# Designing a minibinder against a Salinicola DUF968 protein

Target, a DUF968 domain-containing protein from Salinicola, possibly a single domain of it: MKRTALKRKTALTARQPMRRKSPRKREASPKPRKTDPRFRSPAYLRWVRSMPCCVCLQDATDAHHVIGLGWGLSGMGMTAPDSFAMPACRECHGDIHRDPELQRHQSDWLLQIIGYGLRQFPAGPIHDALIEARTFVMSKWEGSQ

Starting binder, a helical minibinder of 79 residues: SEELEEEFERLEELAEKAERVARRRKESDFYLEAMAYFALEQVLFQLRQDSSGEEGPEDIVRTLRRLSRKVERAIEKAE

Backbone model:
Amino acid sequence: MKRTALKRKTALTARQPMRRKSPRKREASPKPRKTDPRFRSPAYLRWVRSMPCCVCLQDATDAHHVIGLGWGLSGMGMTAPDSFAMPACRECHGDIHRDPELQRHQSDWLLQIIGYGLRQFPAGPIHDALIEARTFVMSKWEGSQ
Amino acid sequence: SEELEEEFERLEELAEKAERVARRRKESDFYLEAMAYFALEQVLFQLRQDSSGEEGPEDIVRTLRRLSRKVERAIEKAE
């Protein structure tokens, strides 16, 4: 395995707001804010759909809400909050629903799009929801073990 | 492999260029940056999933070249 080639010259996580150094438990406090049962924002989804598809890099047409990770955010006729959407073209959106391997990639795609979303919406309800979503996604690395 | 390392470094360089072009154009929607880093994430994900290495390196190099072309074309359109 090529160790140095696998390390990016620019840390992808550095493109997001600075994370606290190596979370030691406190970062995994996923208690949502009072405003978070099913955050919905048409403005955020419009921005998400204006981005490249996270799978194939063509222009997105859809905002794909996270599924299939056992996070308890979707199911029973409910979609995940809009802050857990990622950009996808129509074809790749369908592919994510059909392919568990793509579904496992969703956390990486979410951290990326949320990072840009925090810069695109630097304050307000969208920003607050994205902070909470980022904390939630990051907590799943510690809780999955 | 040397080829994989070279192609990965090329994509990283394209991602850095995408950042500079986006900043120079004052793009506030982050489209070009997101494209470049989605490309990098896809490659890193493949590398993490394929620890066997036999058929993976050739497939990953092919993916790297394809994604680099997409990023490069997007940079050209933005310039």

The site combined a target loop, Met51 to Asp59, with a helical surface bearing His105, Asp108, Trp109, Gln112 and Tyr116. The binder's second helix lay across both, its third touched the loop, and its first met the target's N-terminal stretch. Every structure and outcome below was computed, and none was tested experimentally.

Each round changed the binder and compared the result with the parent sequence, the best design up to then.

## Round 1: F38M

F38M left the ranking about level, so the parent sequence stayed. In helix 2, Phe38 had packed against target Pro52, Cys54, Pro87, Trp109, Gln112 and Ile113. Methionine reached only Pro52 and Leu57, but its nonpolar bulk, along with new hydrogen bonds from binder Tyr37 and Gln42, may have compensated.

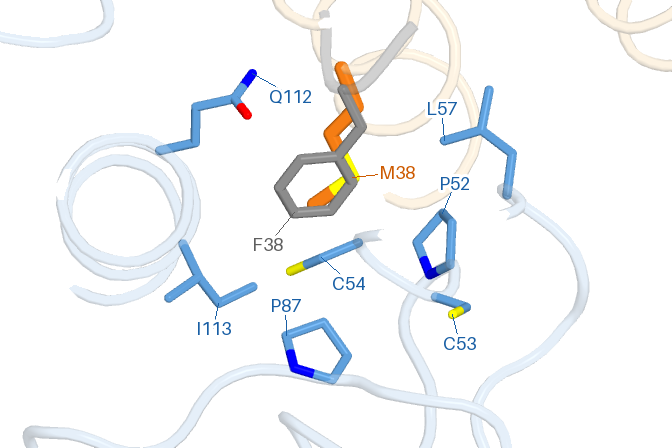
F38M near Pro52, Cys54 and Leu57, with the old side chain gray, the new one orange and target residues blue. In every panel, a dashed line is a polar contact in that particular model; the text counts only contacts that most of the models share.

## Round 2: S1W, E12Q, E13Y

Together, S1W, E12Q and E13Y ranked worse and were dropped. In helix 1, Glu12 had touched target Arg8 and hydrogen-bonded to the Lys9 backbone. None of the new residues made steady contact. Losing an acid beside this basic stretch may have mattered, though no change was tested alone.

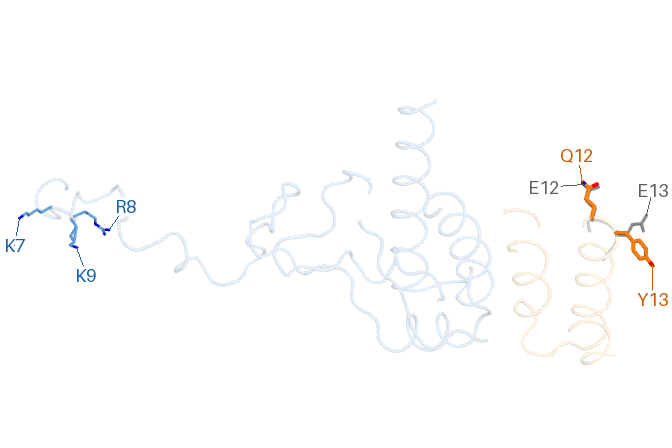
E12Q and E13Y with target Lys7, Arg8 and Lys9.

## Round 3: L4A

L4A came out behind in the prediction and was discarded. Leu4, in helix 1, had only grazed target Lys2, and alanine made no lasting contact. So small a difference hardly explains the result.

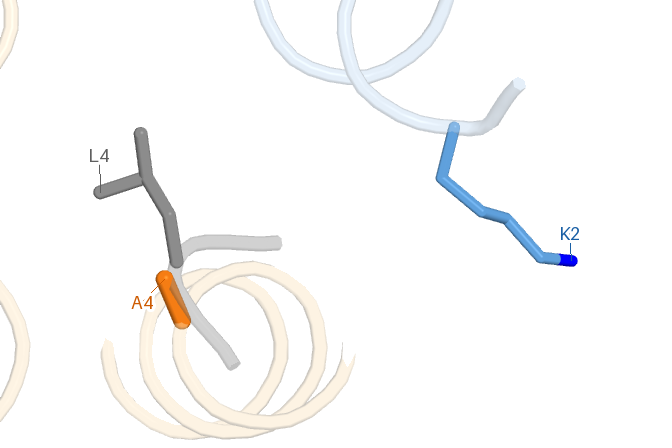
L4A with target Lys2.

## Round 4: Y31R, Y37M, I60E

With Y31R, Y37M and I60E, the modelled interface improved, and all three entered the parent sequence. In helix 2, Tyr31 had packed on target Met51 and Pro52 and hydrogen-bonded to Asp59. Arginine formed a salt bridge with that aspartate and bonded to the Ser50 backbone. Met37 settled on target Gln112, which tyrosine had only brushed, while position 60 in helix 3 made no steady contact either way. Charge pairing plausibly helped, but the credit belongs to the group.

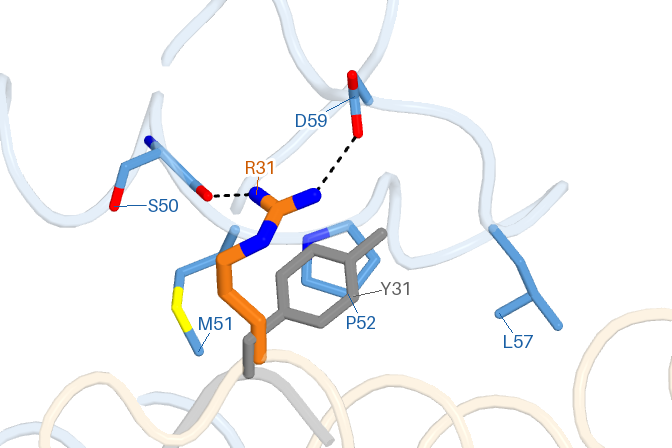
Y31R with target Ser50, Met51, Pro52 and Asp59.

## Round 5: K70N

Predicted affinity fell sharply with K70N, which was rejected. Lys70, in helix 3, had hydrogen-bonded to the backbone of target Cys56 and lain against Leu57. Asparagine kept the bond but lost the packing, suggesting that lysine's long carbon chain mattered.

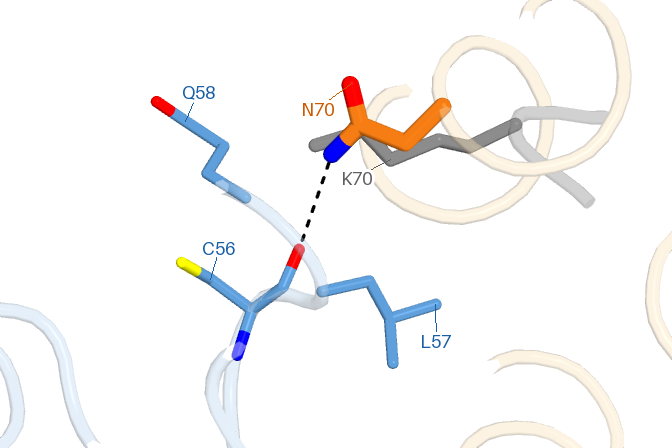
K70N with target Cys56, Leu57 and Gln58.

## Round 6: F30M

F30M ranked far worse, and phenylalanine stayed. From the loop before helix 2, both side chains packed against target Tyr116, Arg119 and Gln120, so the partners alone do not explain the drop. A flat, rigid ring may fit this surface better than a flexible chain.

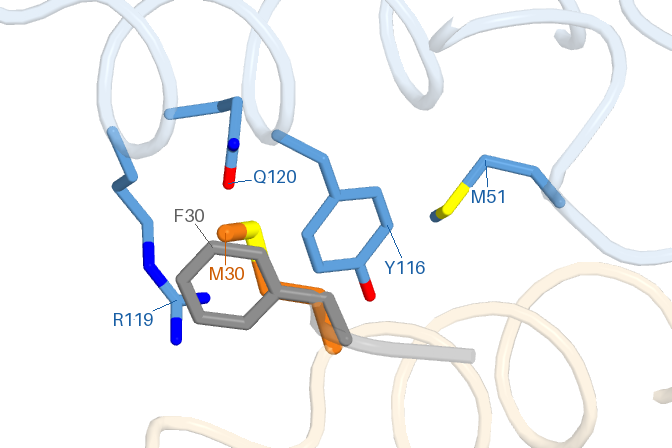
F30M with target Tyr116, Arg119 and Gln120.

## Round 7: E41Q

E41Q was predicted to be harmless but was not adopted. Glu41, in helix 2, had sat near the like charge of target Asp108. Glutamine removed that repulsion, bonded to the Asp108 backbone and packed on Asp108 and Gln112. Binder Met35 meanwhile lost target Leu57, perhaps offsetting the benefit.

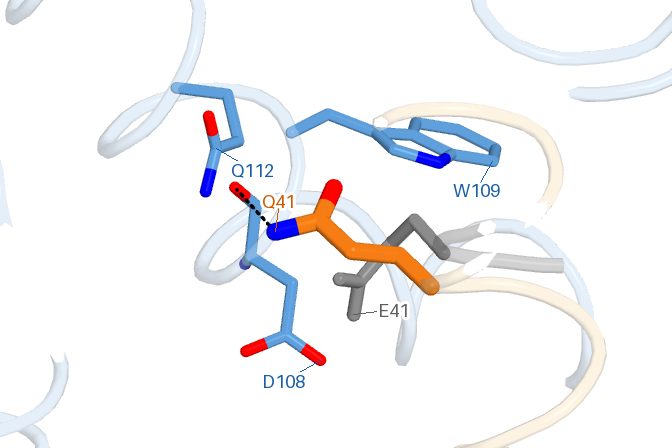
E41Q with target Asp108, Trp109 and Gln112.

## Round 8: L44W, F45T, L47Y

The modelled interface deteriorated greatly under L44W, F45T and L47Y, all in helix 2, and none was kept. Both leucines had touched target Leu6. Trp44 instead met Lys7 and Arg8, Tyr47 added a bond to the Thr4 backbone, and Thr45 still touched target His105. Elsewhere, binder Glu41 gained hydrogen bonds while Met37 and Leu67 lost packing. The smaller side chain at 45 was one possible cause among several.

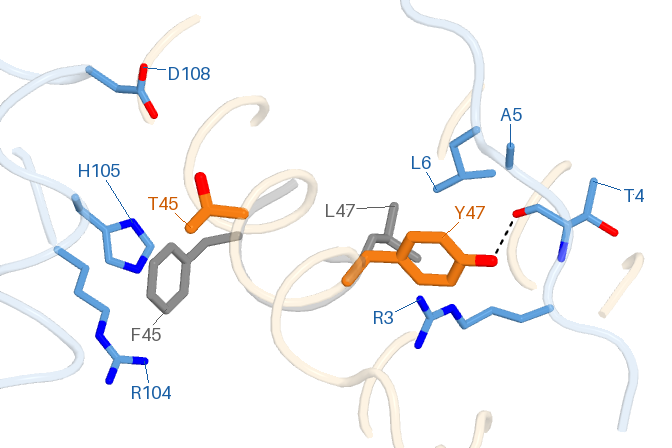
F45T and L47Y with target Thr4, Leu6 and His105.

## Round 9: E41D, F45L, R48K

E41D, F45L and R48K came out far behind in the prediction and were set aside. In the parent's helix 2, Glu41 lay near target Asp108, Phe45 packed on His105, and Arg48 formed a salt bridge with Asp108. The variant could not be placed reliably, so its contacts were unknown. Each change preserved charge or nonpolar character, hinting that reach and shape also counted.

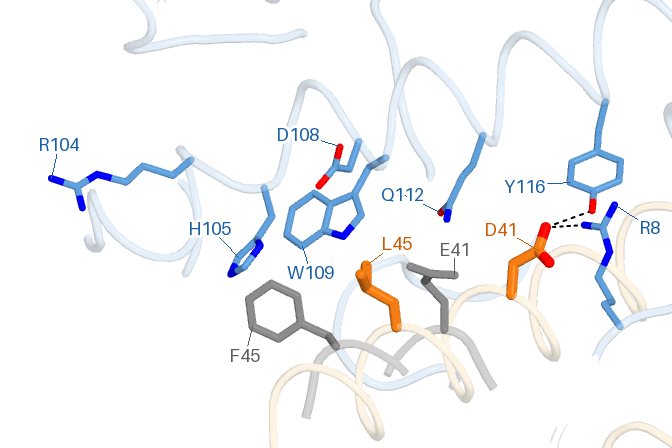
E41D and F45L with target His105, Asp108 and Trp109.

## Round 10: L67R

Predicted affinity rose with L67R, which joined the parent sequence. Leu67, in helix 3, had packed on target Cys56 and Leu57. Arginine kept Leu57 and hydrogen-bonded to the Val55 backbone, its long stem and polar tip apparently suiting a loop with both greasy side chains and accessible carbonyls. Binder Glu41 also gained bonds to target His105 and Trp109, while binder Glu33 and Lys70 lost hydrogen bonds.

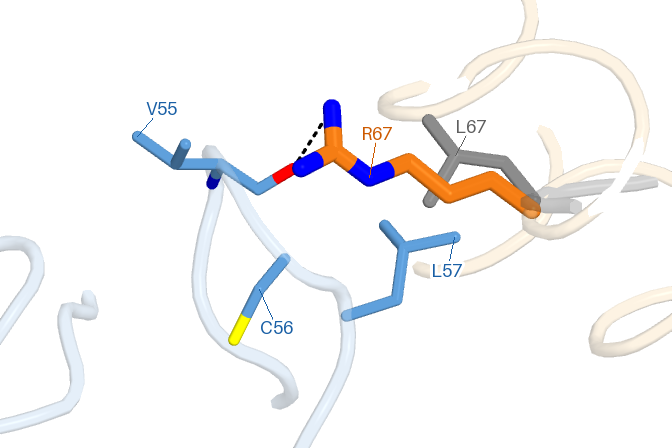
L67R with target Val55, Cys56 and Leu57.

## Round 11: F38N

F38N was predicted to be harmful and was not retained. Phe38 had covered target Pro52, Cys54, Pro87 and Trp109, whereas asparagine touched only Cys54. Binder Met35 and Met37 also lost packing. Since methionine had been tolerated earlier, the likely problem was a short polar group on a nonpolar patch.

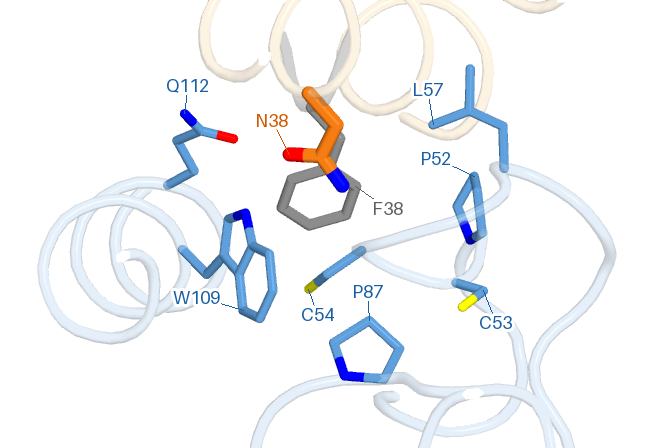
F38N with target Pro52, Cys54, Pro87 and Trp109.

## Round 12: F30M

On the updated parent sequence, F30M ranked worse and was again dropped. Methionine retained target Tyr116, Arg119 and Gln120, but the binder shifted, and its Arg31 lost the links to target Ser50 and Asp59. The ring may have helped hold this end in position.

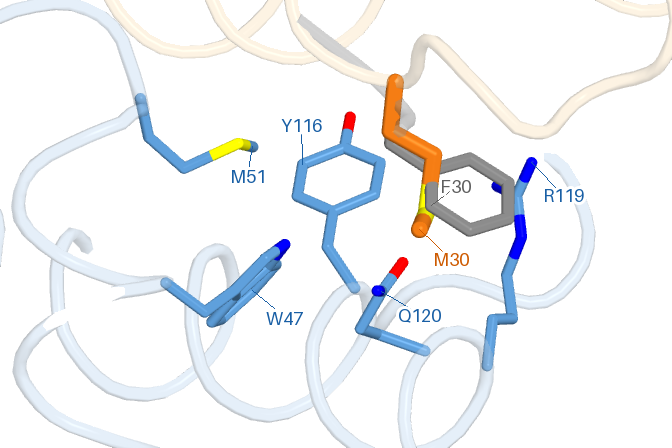
F30M with target Tyr116, Arg119 and Gln120, the old binder laid onto the new pose.

## Round 13: F30M, M35S, D59S

Combining F30M, M35S and D59S made predicted affinity fall steeply, so the parent sequence stood. No dependable binding arrangement emerged. Besides replacing the ring at 30, the variant removed helix 2's Met35, which had packed on target Pro52 and Leu57. The binder's own Asp59, in helix 3, had made no steady contact. Reduced packing was a plausible cause, but the individual effects could not be separated.

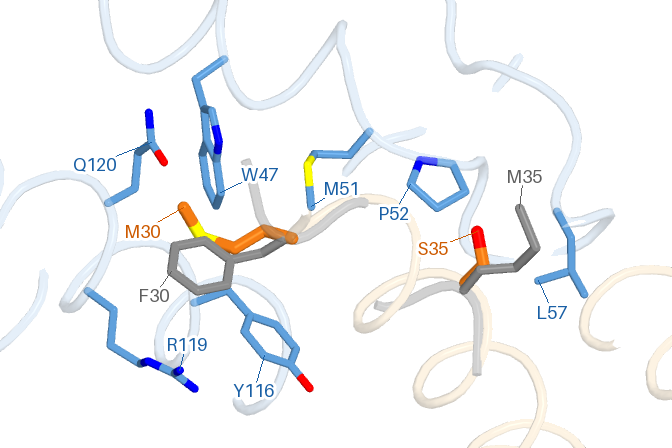
F30M and M35S with target Pro52, Leu57 and Tyr116, the variant laid onto the earlier design's pose.

## Round 14: R31K, F38N, A74Q

R31K, F38N and A74Q ranked far worse together and were discarded. The binder shifted, with Lys31 resting on target Pro52 instead of bonding to Ser50 and Asp59, and Asn38 touching only Leu57. Position 74, in helix 3, had no steady partner before or after. F38N had been unfavorable alone and probably contributed.

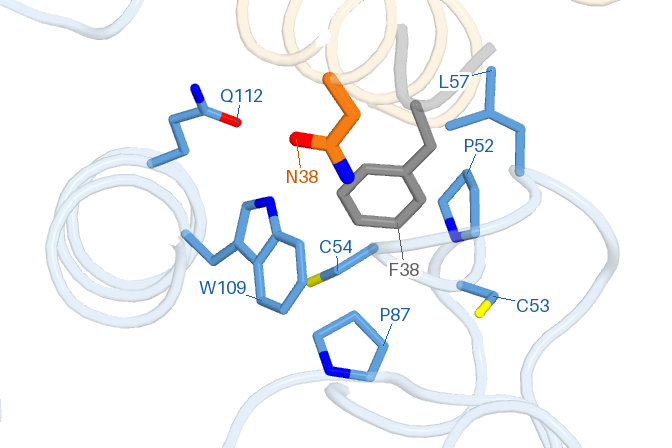
F38N with target Pro52, Cys54, Leu57 and Trp109.

## Round 15: R31K

Alone, R31K was predicted to be roughly neutral, and arginine remained. Lysine gave up the bond to target Ser50 and packed on Met51, but kept the Asp59 salt bridge. Positive charge therefore seemed more important than that backbone bond.

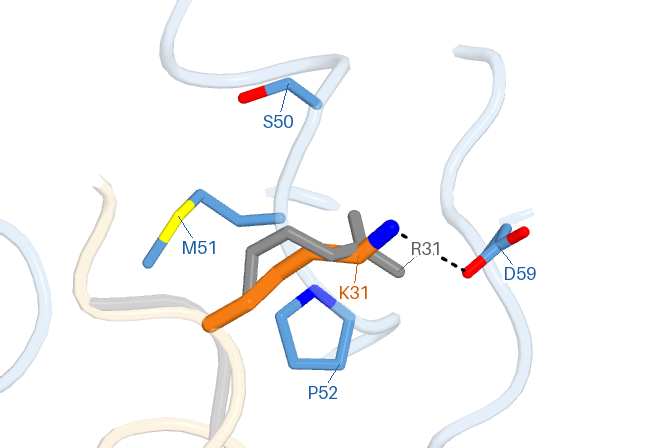
R31K with target Ser50, Met51 and Asp59, the old binder laid onto the new pose.

## Round 16: S28Q

S28Q made no clear difference to the ranking and was not carried forward. In the loop before helix 2, either residue only skimmed target Gln120. The pose moved and binder Met37 lost target Tyr116, without evident cost.

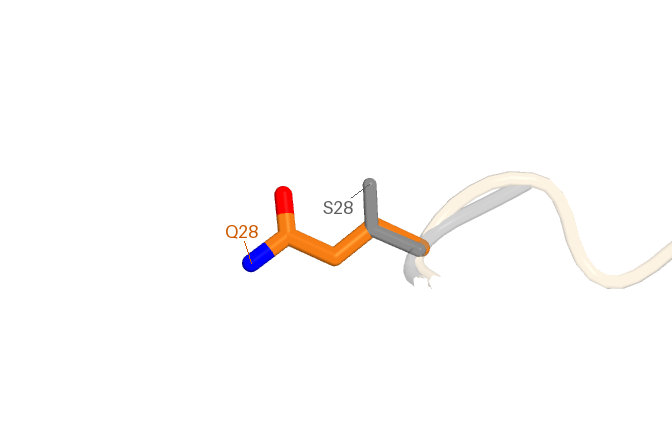
S28Q, with the old binder laid onto the new pose and no target residue close enough to draw.

## The final design

The best design came from round 10 and carried Y31R, Y37M, I60E and L67R. It ranked far better than the start, with a confidently predicted interface.

Final sequence: SEELEEEFERLEELAEKAERVARRRKESDFRLEAMAMFALEQVLFQLRQDSSGEEGPEDEVRTLRRRSRKVERAIEKAE

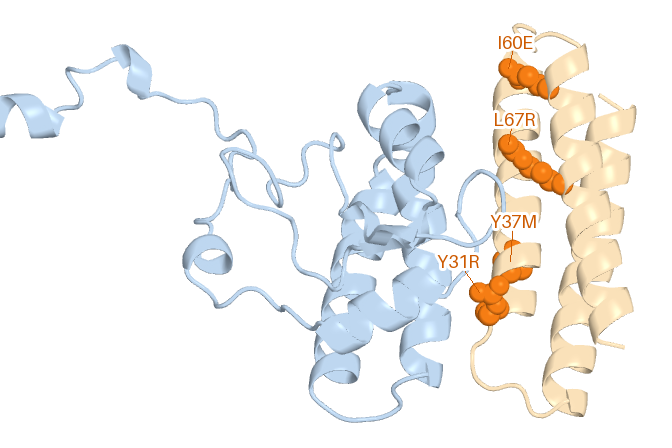
The final complex, with the target pale blue, the binder pale orange and side chains that differ from the start as orange spheres.

## What this target wants

The predictions favored a nonpolar center. Binder position 38 suited phenylalanine or methionine near target Pro52, and position 30 preferred phenylalanine to methionine against Tyr116, Arg119 and Gln120. Binder Ala34, Met35 and Met37 extended this packing, though none was tested alone.

Along the target loop, they favored long basic side chains: arginine or lysine at binder position 31 facing Asp59, arginine at 67 reaching the Val55 backbone, and lysine at 70 lying on Leu57. On the helical surface, position 41 accepted glutamate or glutamine. Binder Phe45 on target His105 and Arg48 paired with Asp108 appeared worth keeping, on evidence from grouped changes only.

The predictions argued against short polar residues at 38 and 70, methionine at 30, alanine at 4, and changing several contacting residues of helix 2 together around position 45.